# Designing a Minibinder Against NEURL4

A glycine, the one residue without a side chain, leaves its backbone open to a partner on a loop of human Neuralized-like protein 4 (NEURL4). Around it lie hydrophobic side chains, lysines and arginines. We follow a helical minibinder of 96 residues as it is edited against this surface. All structures and outcomes here are computed, and none is measured.

Target sequence: TLEFLENHGKNILLSNGNRTATRVASYNQGIVVINQPLVPQLLVQVRIDFLNRQWTSSLVLGVITCAPERLNFPASACALKRAAWLLRGRGVFHNGLKICEKFGPNLDTCPEGTILGLRLDSSGGLHLHVNGVDQGVAVPDVPQPCHALVDLYGQCEQVTIVNP

Starting binder: DELERKIEEIIYRAFELVEKGELEEALELIVEAIRLAVENKDKDLLVLAIYIIANIAQELGDPELLEKVLELAEEAYELTKDPEIKWLIEYLEKDL

In silico complex, binder last:
Amino acid sequence: TLEFLENHGKNILLSNGNRTATRVASYNQGIVVINQPLVPQLLVQVRIDFLNRQWTSSLVLGVITCAPERLNFPASACALKRAAWLLRGRGVFHNGLKICEKFGPNLDTCPEGTILGLRLDSSGGLHLHVNGVDQGVAVPDVPQPCHALVDLYGQCEQVTIVNP
Amino acid sequence: DELERKIEEIIYRAFELVEKGELEEALELIVEAIRLAVENKDKDLLVLAIYIIANIAQELGDPELLEKVLELAEEAYELTKDPEIKWLIEYLEKDL
Repeated sequence: TLEFLENHGKNILLSNGNRTATRVASYNQGIVVINQPLVPQLLVQVRIDFLNRQWTSSLVLGVITCAPERLNFPASACALKRAAWLLRGRGVFHNGLKICEKFGPNLDTCPEGTILGLRLDSSGGLHLHVNGVDQGVAVPDVPQPCHALVDLYGQCEQVTIVNP
Repeated sequence: DELERKIEEIIYRAFELVEKGELEEALELIVEAIRLAVENKDKDLLVLAIYIIANIAQELGDPELLEKVLELAEEAYELTKDPEIKWLIEYLEKDL
């Protein structure tokens, strides 16, 4: 069963059998990680449940390739030291380097109810799904094993893991 | 340790400045962070700082700076042997 890991940002409260993550303070410290690595047959999906529209930036979505159980998470996903591929706003980032200026929708504008999905294809390509629609390959060859990550940043205050 | 924590804080500050488009200020900070990471022999922070200065060079569009960043990355690879730096070098050379 897909769940968020116990190791998470310090402003996160897990509920609903660890399938719902809520940021209960501030605008950051909201990193959560899915408990199972991505494999080609697995689509990990989260629904945006609650947004605080007072912020301009919203959630970050992506993968990390280091073991997540022992990481000390930074205040935001964009400050992860390495081994991360992240979708933020309209861009794709690897370890802080913008490798694609525009991919898929702008995450900062996704409304409540949006279902965001990540999966690997058979070649190791990372796909983004938005409301069930494959947006294509964001990152062509992600090292495995990797884990899906969500940073409940800024606007994003709650997400829930949903079944495909 | 205390120095490692301070280096991390400089790096995170530089990253935030890049996001705001304050590229010259970010460059000043990240150059200092690289120097400190080398002195402190902090391989992980050096790798992160090299990635950030590469991003700054790309955003500035300055070919002389990008060449200097490649030189720094090659030196950092020799110090760390970290495959993430090798990936970065190949990435930058392909796009130039």

Every edit is made in the binder. Each mutant is built from, and compared with, the best design so far, which we call the baseline.

## 1. p.Glu19Asp and p.Glu84Asp

Two glutamates are shortened. Glu19, in helix 1, forms a salt bridge with target Arg88, while Glu84, in helix 5, hydrogen-bonds to target His94 and Asn95. The mutant's predicted affinity sinks below the baseline's. No reliable pose emerges, so we can only suspect that a shorter acid struggles to reach its partners.

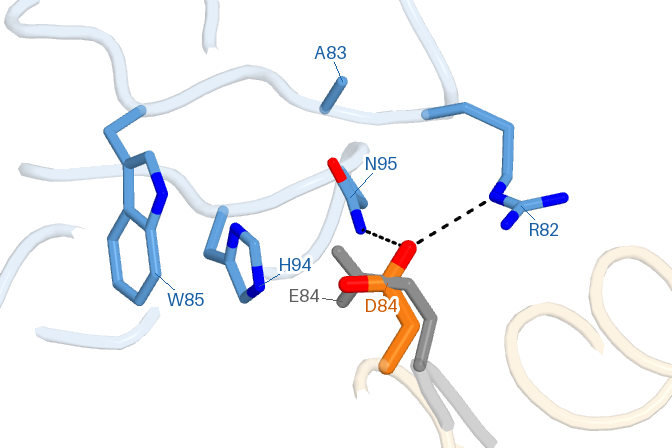
The p.Glu84Asp edit, with the old side chain gray, the new one orange, and target Arg82, Trp85, His94 and Asn95 blue. These views use one predicted model apiece and draw its polar contacts as dashes; the discussion ignores those that don't recur across predictions.

## 2. p.Asn55Met

Asn55, in helix 3, hydrogen-bonds to the backbone of target Gly96 and rests against target Leu97. Modelled in complex, the mutant seems no different as a binder, and the baseline stays. Methionine lies against target Gly96, and added packing plausibly offsets the lost hydrogen bond.

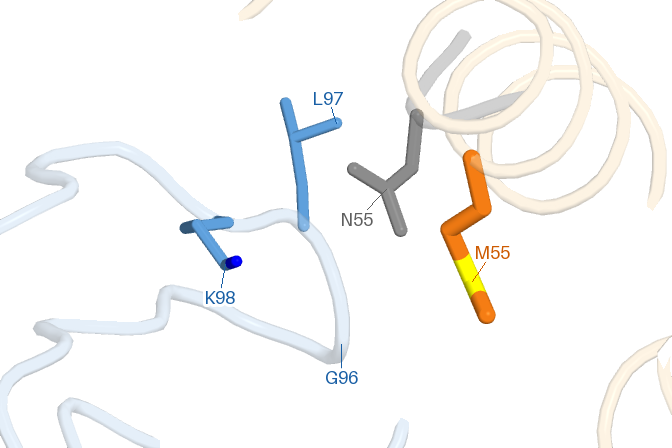
The p.Asn55Met edit beside target Gly96, Leu97 and Lys98.

## 3. p.Lys43Glu, p.Leu48Trp and p.Glu84Asn

In helix 3, Lys43 has no lasting partner and Leu48 leans on target Lys81. Glu84 bonds to target His94 and Asn95. This set is predicted to outperform the baseline by a wide margin, and it is carried forward.

Trp48 covers target Ala79 as well as Lys81, Asn84 retains only the bond to target Asn95, and Glu43 remains free. Helix 1 also gains packing against target Cys78 and Phe93. The broad indole ring, burying more surface, is an appealing explanation, but its effect is not isolated.

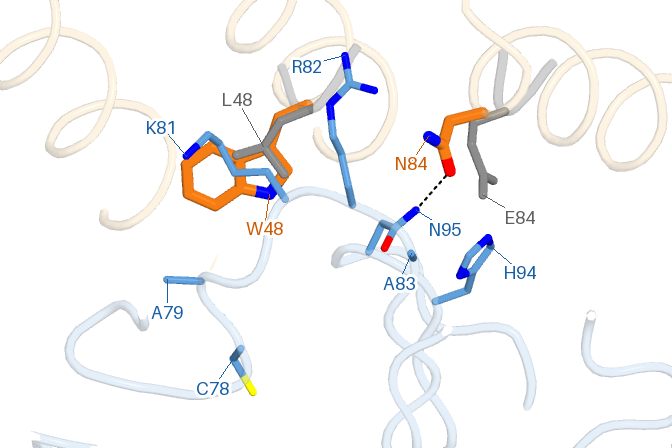
The p.Glu84Asn and p.Leu48Trp edits with target Ala79, Lys81, His94 and Asn95.

## 4. p.Tyr51Leu, p.Ala54Trp and p.Asn55His

These helix 3 positions face one stretch of the target: Tyr51 lies across its His94, Asn95 and Leu97, Ala54 grazes its Leu97, and Asn55 bonds to its backbone at Gly96 and Lys98. Relative to the baseline, the edits greatly weaken the predicted association. The binder cannot be placed with confidence. Lost aromatic packing, crowding by tryptophan and disrupted hydrogen bonds could each contribute.

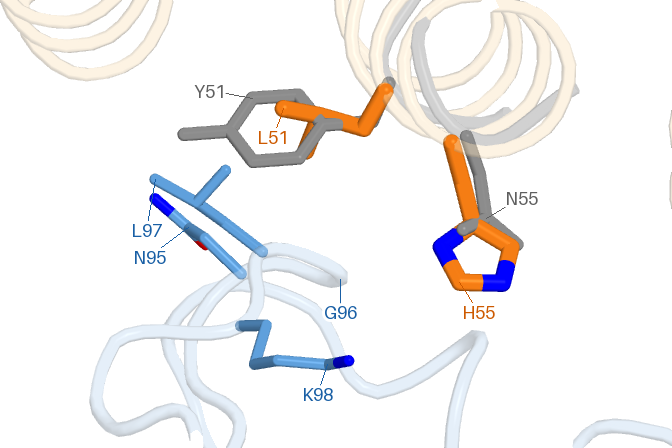
The p.Tyr51Leu and p.Asn55His edits near target Asn95 to Lys98, with the old binder overlaid on the new pose.

## 5. p.Phe15Leu, p.Glu19Asp and p.Asn84Glu

Phe15, in helix 1, nestles against target Cys78, Phe93 and Gly96. Glu19 pairs with target Arg88 and Lys98, and Asn84 bonds to target Asn95. Given these edits, we expect binding that is probably diminished, so the baseline stays.

Glu84 bonds to target His94, Asn95 and the Ala83 backbone, but neither Leu15 nor Asp19 holds a steady contact. A looser helix 1 may outweigh the gain in helix 5.

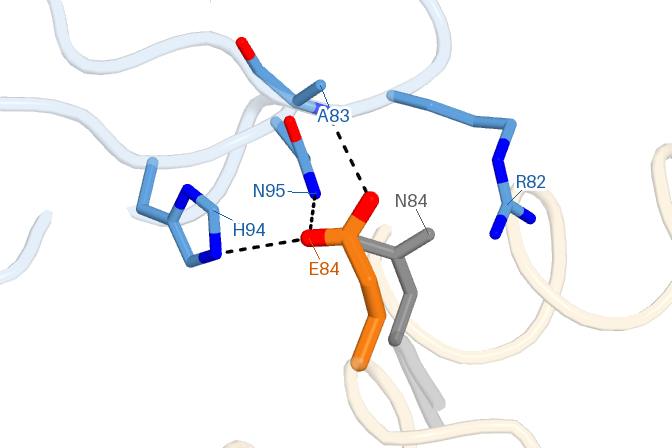
The p.Asn84Glu edit among target Arg82, Ala83, His94 and Asn95.

## 6. p.Glu19Asp, p.Gln58His and p.Asn84Glu

The same edits at positions 19 and 84 now accompany a change at Gln58, in helix 3, which bonds to the backbone of target Lys98. The computed verdict is stabilizing for binding, and this mutant becomes the baseline.

Asp19 reaches target Arg88, Glu84 makes its hydrogen bonds and touches target Arg82, and His58 has no steady partner. Comparison with mutant 5 suggests that the shorter acid at 19 works while the Phe15 ring is present, although position 58 differs too.

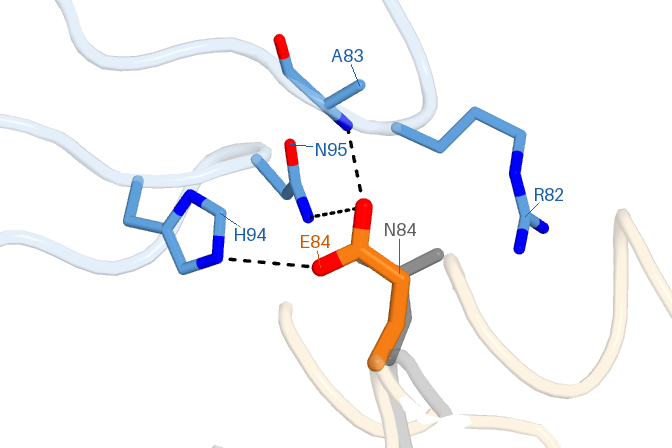
The p.Asn84Glu edit with target Arg82, Ala83, His94 and Asn95.

## 7. p.Leu96Lys

The binder's last residue, Leu96, has no steady contact with the target. The mutant's predicted affinity falls below the baseline's. Lysine finds no partner either, and Glu84 stops touching target Arg82. The contacts offer no clear link between these changes.

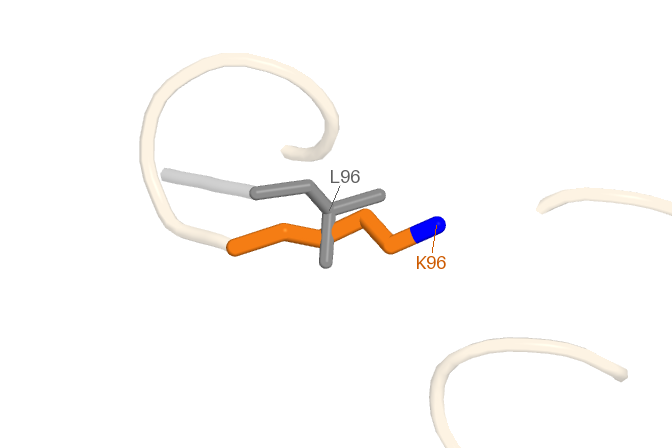
The p.Leu96Lys edit, with no target residue close enough to draw.

## 8. p.Thr80Asp

Thr80 sits in helix 4, off the interface. In the modelled complex, the mutant appears to be a stronger binder, and it becomes the baseline. Asp80 makes no lasting contact. Long-range attraction to this basic site is possible, but the contacts do not explain the gain.

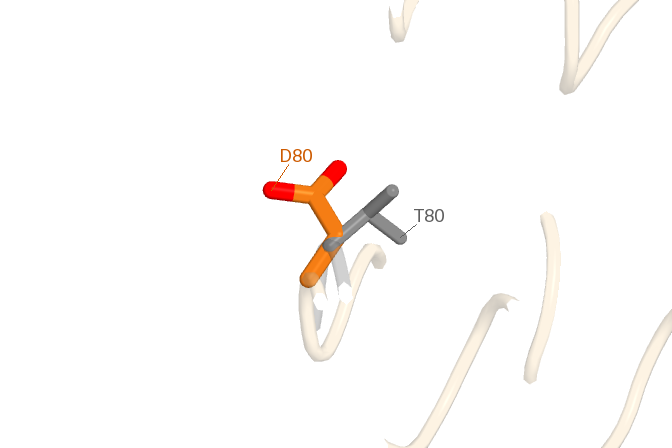
The p.Thr80Asp edit, with no target residue nearby.

## 9. p.His58Gln, p.Asp80Thr and p.Glu84Asp

His58 only brushes target Leu97, Asp80 is free, and Glu84 engages target Arg82, Ala83, His94 and Asn95. This set is predicted to underperform the baseline.

Gln58 recovers its backbone bond. Asp84 forms a salt bridge with target Arg82 but gives up the glutamate's hydrogen bonds. As in mutant 1, short reach at position 84 is a possible cause.

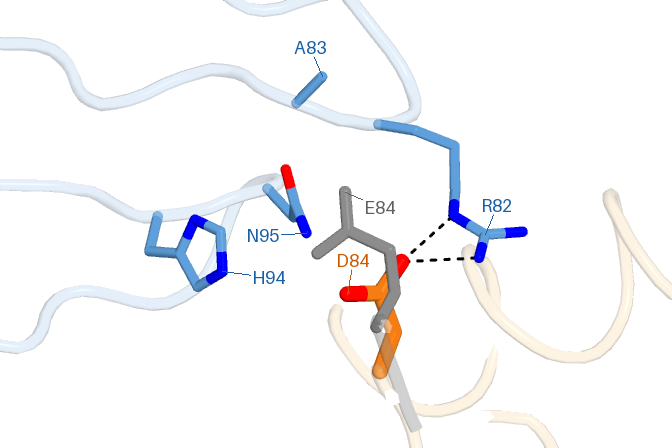
The p.Glu84Asp edit beside target Arg82, Ala83, His94 and Asn95.

## 10. p.Leu3Lys, p.His58Gln, p.Asp80Thr and p.Leu96Lys

The same reversions at 58 and 80 come with lysines in place of Leu3, in helix 1, and the terminal Leu96. Of the old residues, only His58 even brushes the target. Relative to the baseline, the edits slightly strengthen the predicted association, and all are kept.

Only Gln58 gains a contact, to the backbone of target Lys98. Taken singly, Thr80 and Lys96 were each the less favored choice, so either the other edits compensate or context matters. The result also adds to the suspicion on Asp84 in mutant 9.

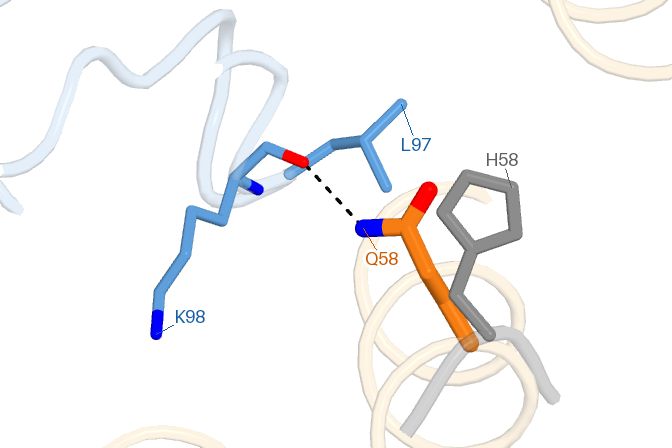
The p.His58Gln edit next to target Leu97 and Lys98.

## 11. p.Lys3Arg and p.Lys96Arg

Neither lysine engages the target. Given arginines instead, expected binding is essentially unaltered, and the lysines stay. The arginines keep the same charge and also find no partner, which probably explains the tie.

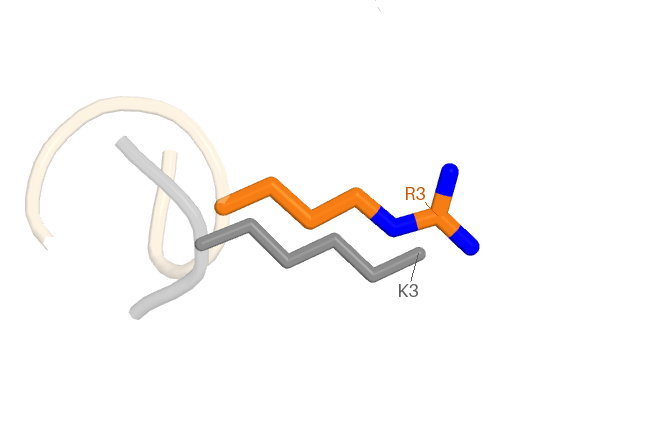
The p.Lys3Arg edit, with no target residue in drawing range.

## 12. p.Asp44Glu, p.Glu59Ala and p.Lys94Gln

In helix 3, Asp44 pairs with target Arg82, and Glu59 pairs with target Lys98 while lying near the like charge of target Glu101. Binder Lys94, in a loop, has no partner. The computed verdict is destabilizing for binding.

Glu44 keeps its salt bridge, Ala59 loses contact, and binder Asp82 parts from target Arg82. Losing the bridge to target Lys98 may cost more than relieving the repulsion saves.

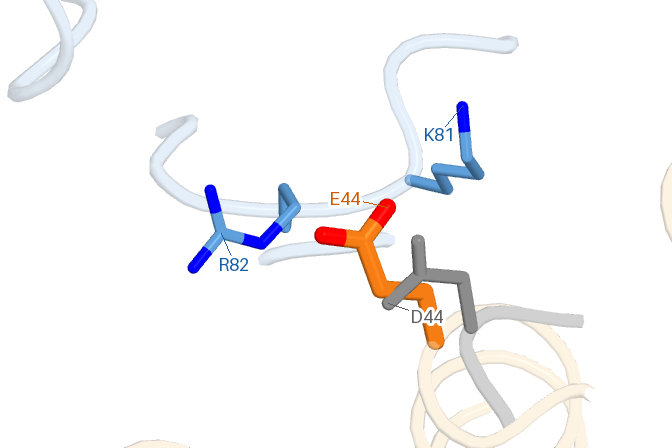
The p.Asp44Glu edit beside target Lys81 and Arg82.

## 13. p.Tyr51His, p.Glu84Trp and p.Tyr91Ile

Tyr51 and Glu84 both engage target His94 and Asn95, while Tyr91, in helix 5, covers target Leu97 and Ile99. The mutant's predicted affinity drops far below the baseline's, and its pose is uncertain. Shrinking both tyrosines while pushing an indole into a polar network probably spoils the fit, though no single edit can be blamed.

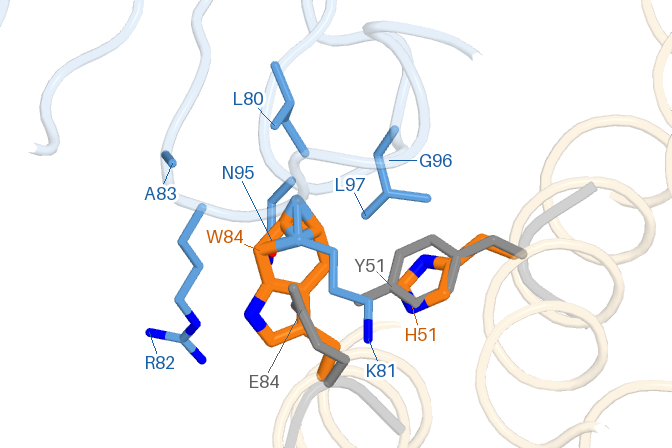
The p.Glu84Trp and p.Tyr51His edits near target Arg82, Ala83, Asn95 and Leu97, with the old binder overlaid on the new pose.

## 14. p.Lys20Glu, p.Asn55Glu and p.Glu84Asn

Lys20, in helix 1, is free. Asn55 bonds to the target backbone at Gly96 and Lys98, and Glu84 to target Ala83, His94 and Asn95. Modelled with the target, this mutant looks a much weaker binder.

Glu20 stays free, Glu55 loses target Gly96, and Asn84 holds only target Asn95. Because mutant 3 accommodates Asn84, suspicion falls on Glu55: unlike an amide, a carboxylate cannot donate a hydrogen bond to a backbone carbonyl.

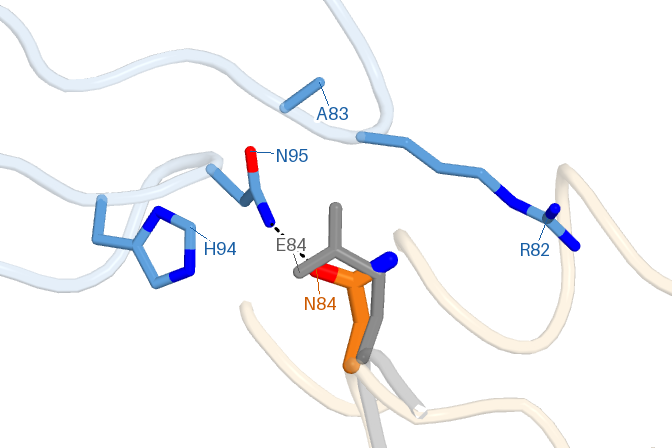
The p.Glu84Asn edit among target Arg82, Ala83, His94 and Asn95.

## 15. p.Val18Ser

Val18, in helix 1, makes no lasting target contact. The edit is predicted to roughly match the baseline and is not kept. Serine is also free. Phe15 and Asn55 lose some contacts while Glu8 gains packing against target Lys81, apparently with little net effect.

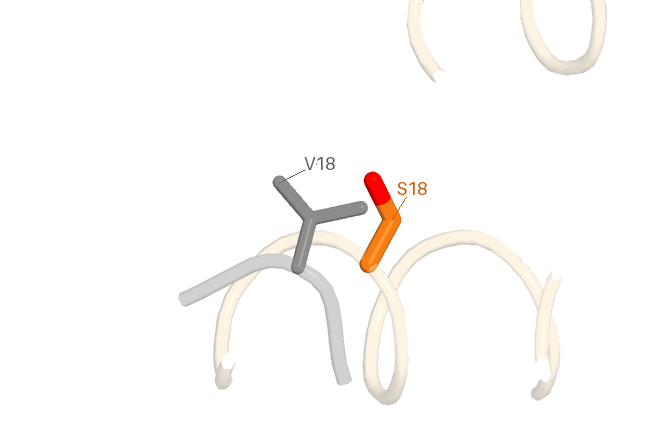
The p.Val18Ser edit, with no target residue close by.

## 16. p.Asp44Glu and p.Lys94Gln

Asp44 pairs with target Arg82, and binder Lys94 is free. Relative to the baseline, these edits slightly strengthen the computed association, and both are carried forward.

Glu44 now rests against target Lys81, which does not clearly explain the small gain. Mutant 12 differs only by p.Glu59Ala, so that edit accounts for its poorer showing, probably through the lost salt bridge.

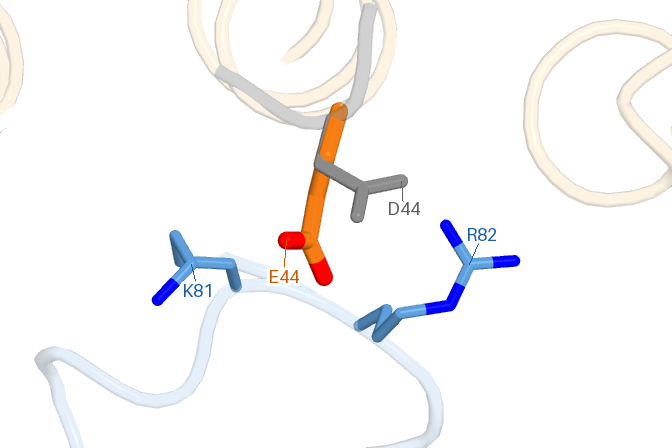
The p.Asp44Glu edit with target Lys81 and Arg82.

## 17. p.Phe15Tyr

Phe15 touches target Cys78, Arg88, Phe93 and Gly96. Given tyrosine, expected binding is about the same, and phenylalanine stays. The ring keeps most of its packing and gains a hydrogen bond to target Arg88, while Asn55 loses its bond to target Gly96. These changes may cancel.

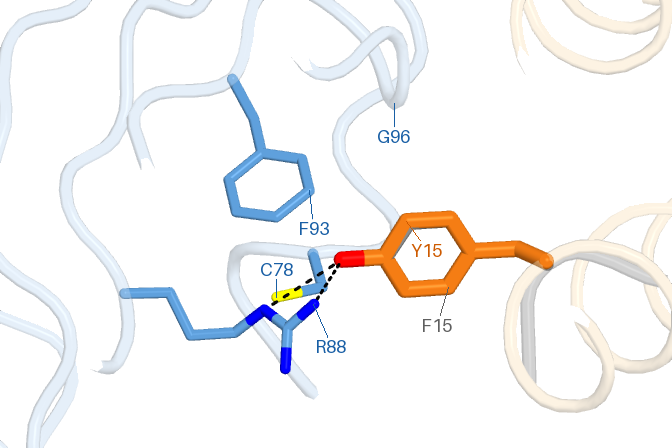
The p.Phe15Tyr edit among target Cys78, Arg88, Phe93 and Gly96.

## 18. p.Tyr12Val

Tyr12, in helix 1, covers target Cys78 and Ala79. The predicted verdict is destabilizing for binding. Valine scarcely reaches target Ala79, and neighboring Phe15 slips from target Arg88, Phe93 and Gly96. The tyrosine seems both to bury surface and to help position the next ring.

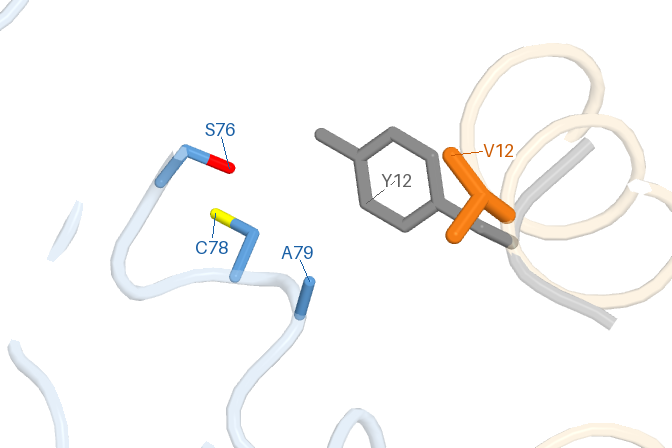
The p.Tyr12Val edit beside target Ser76, Cys78 and Ala79.

## What this target wants

The best design is mutant 16, predicted to bind far better than the start, with a confidently modelled interface. It carries p.Leu3Lys, p.Glu19Asp, p.Lys43Glu, p.Asp44Glu, p.Leu48Trp, p.Lys94Gln and p.Leu96Lys.

Final binder: DEKERKIEEIIYRAFELVDKGELEEALELIVEAIRLAVENKDEELLVWAIYIIANIAQELGDPELLEKVLELAEEAYELTKDPEIKWLIEYLEQDK

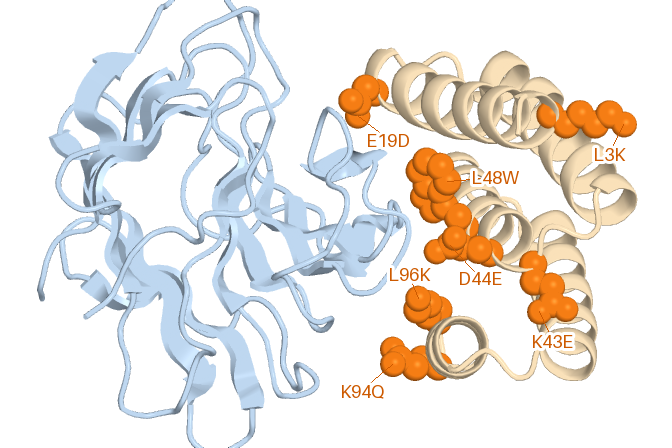
The final complex, with the target pale blue, the binder pale orange, and side chains that differ from the start as orange spheres.

The predictions favor broad aromatic side chains around target Cys78, Ala79, Lys81 and Phe93: tyrosine at binder position 12, phenylalanine or tyrosine at 15, and tryptophan at 48. Binder Tyr51 and Tyr91 cover the patch around target Leu97. The evidence for 48, 51 and 91 comes only from combined edits.

Among polar residues, the favored design places amides at 55 and 58 against the target backbone, though methionine is tolerated at 55. Glutamate at 84 reaches target His94 and Asn95. Acids meet the target's bases, notably binder Glu59 at target Lys98 and binder Asp19 at target Arg88.

The predictions argue against trading interface rings for smaller side chains, removing the acid at 59, or shortening Glu84 to aspartate. More tentatively, they disfavor an acid at 55 and tryptophan at 54 or 84.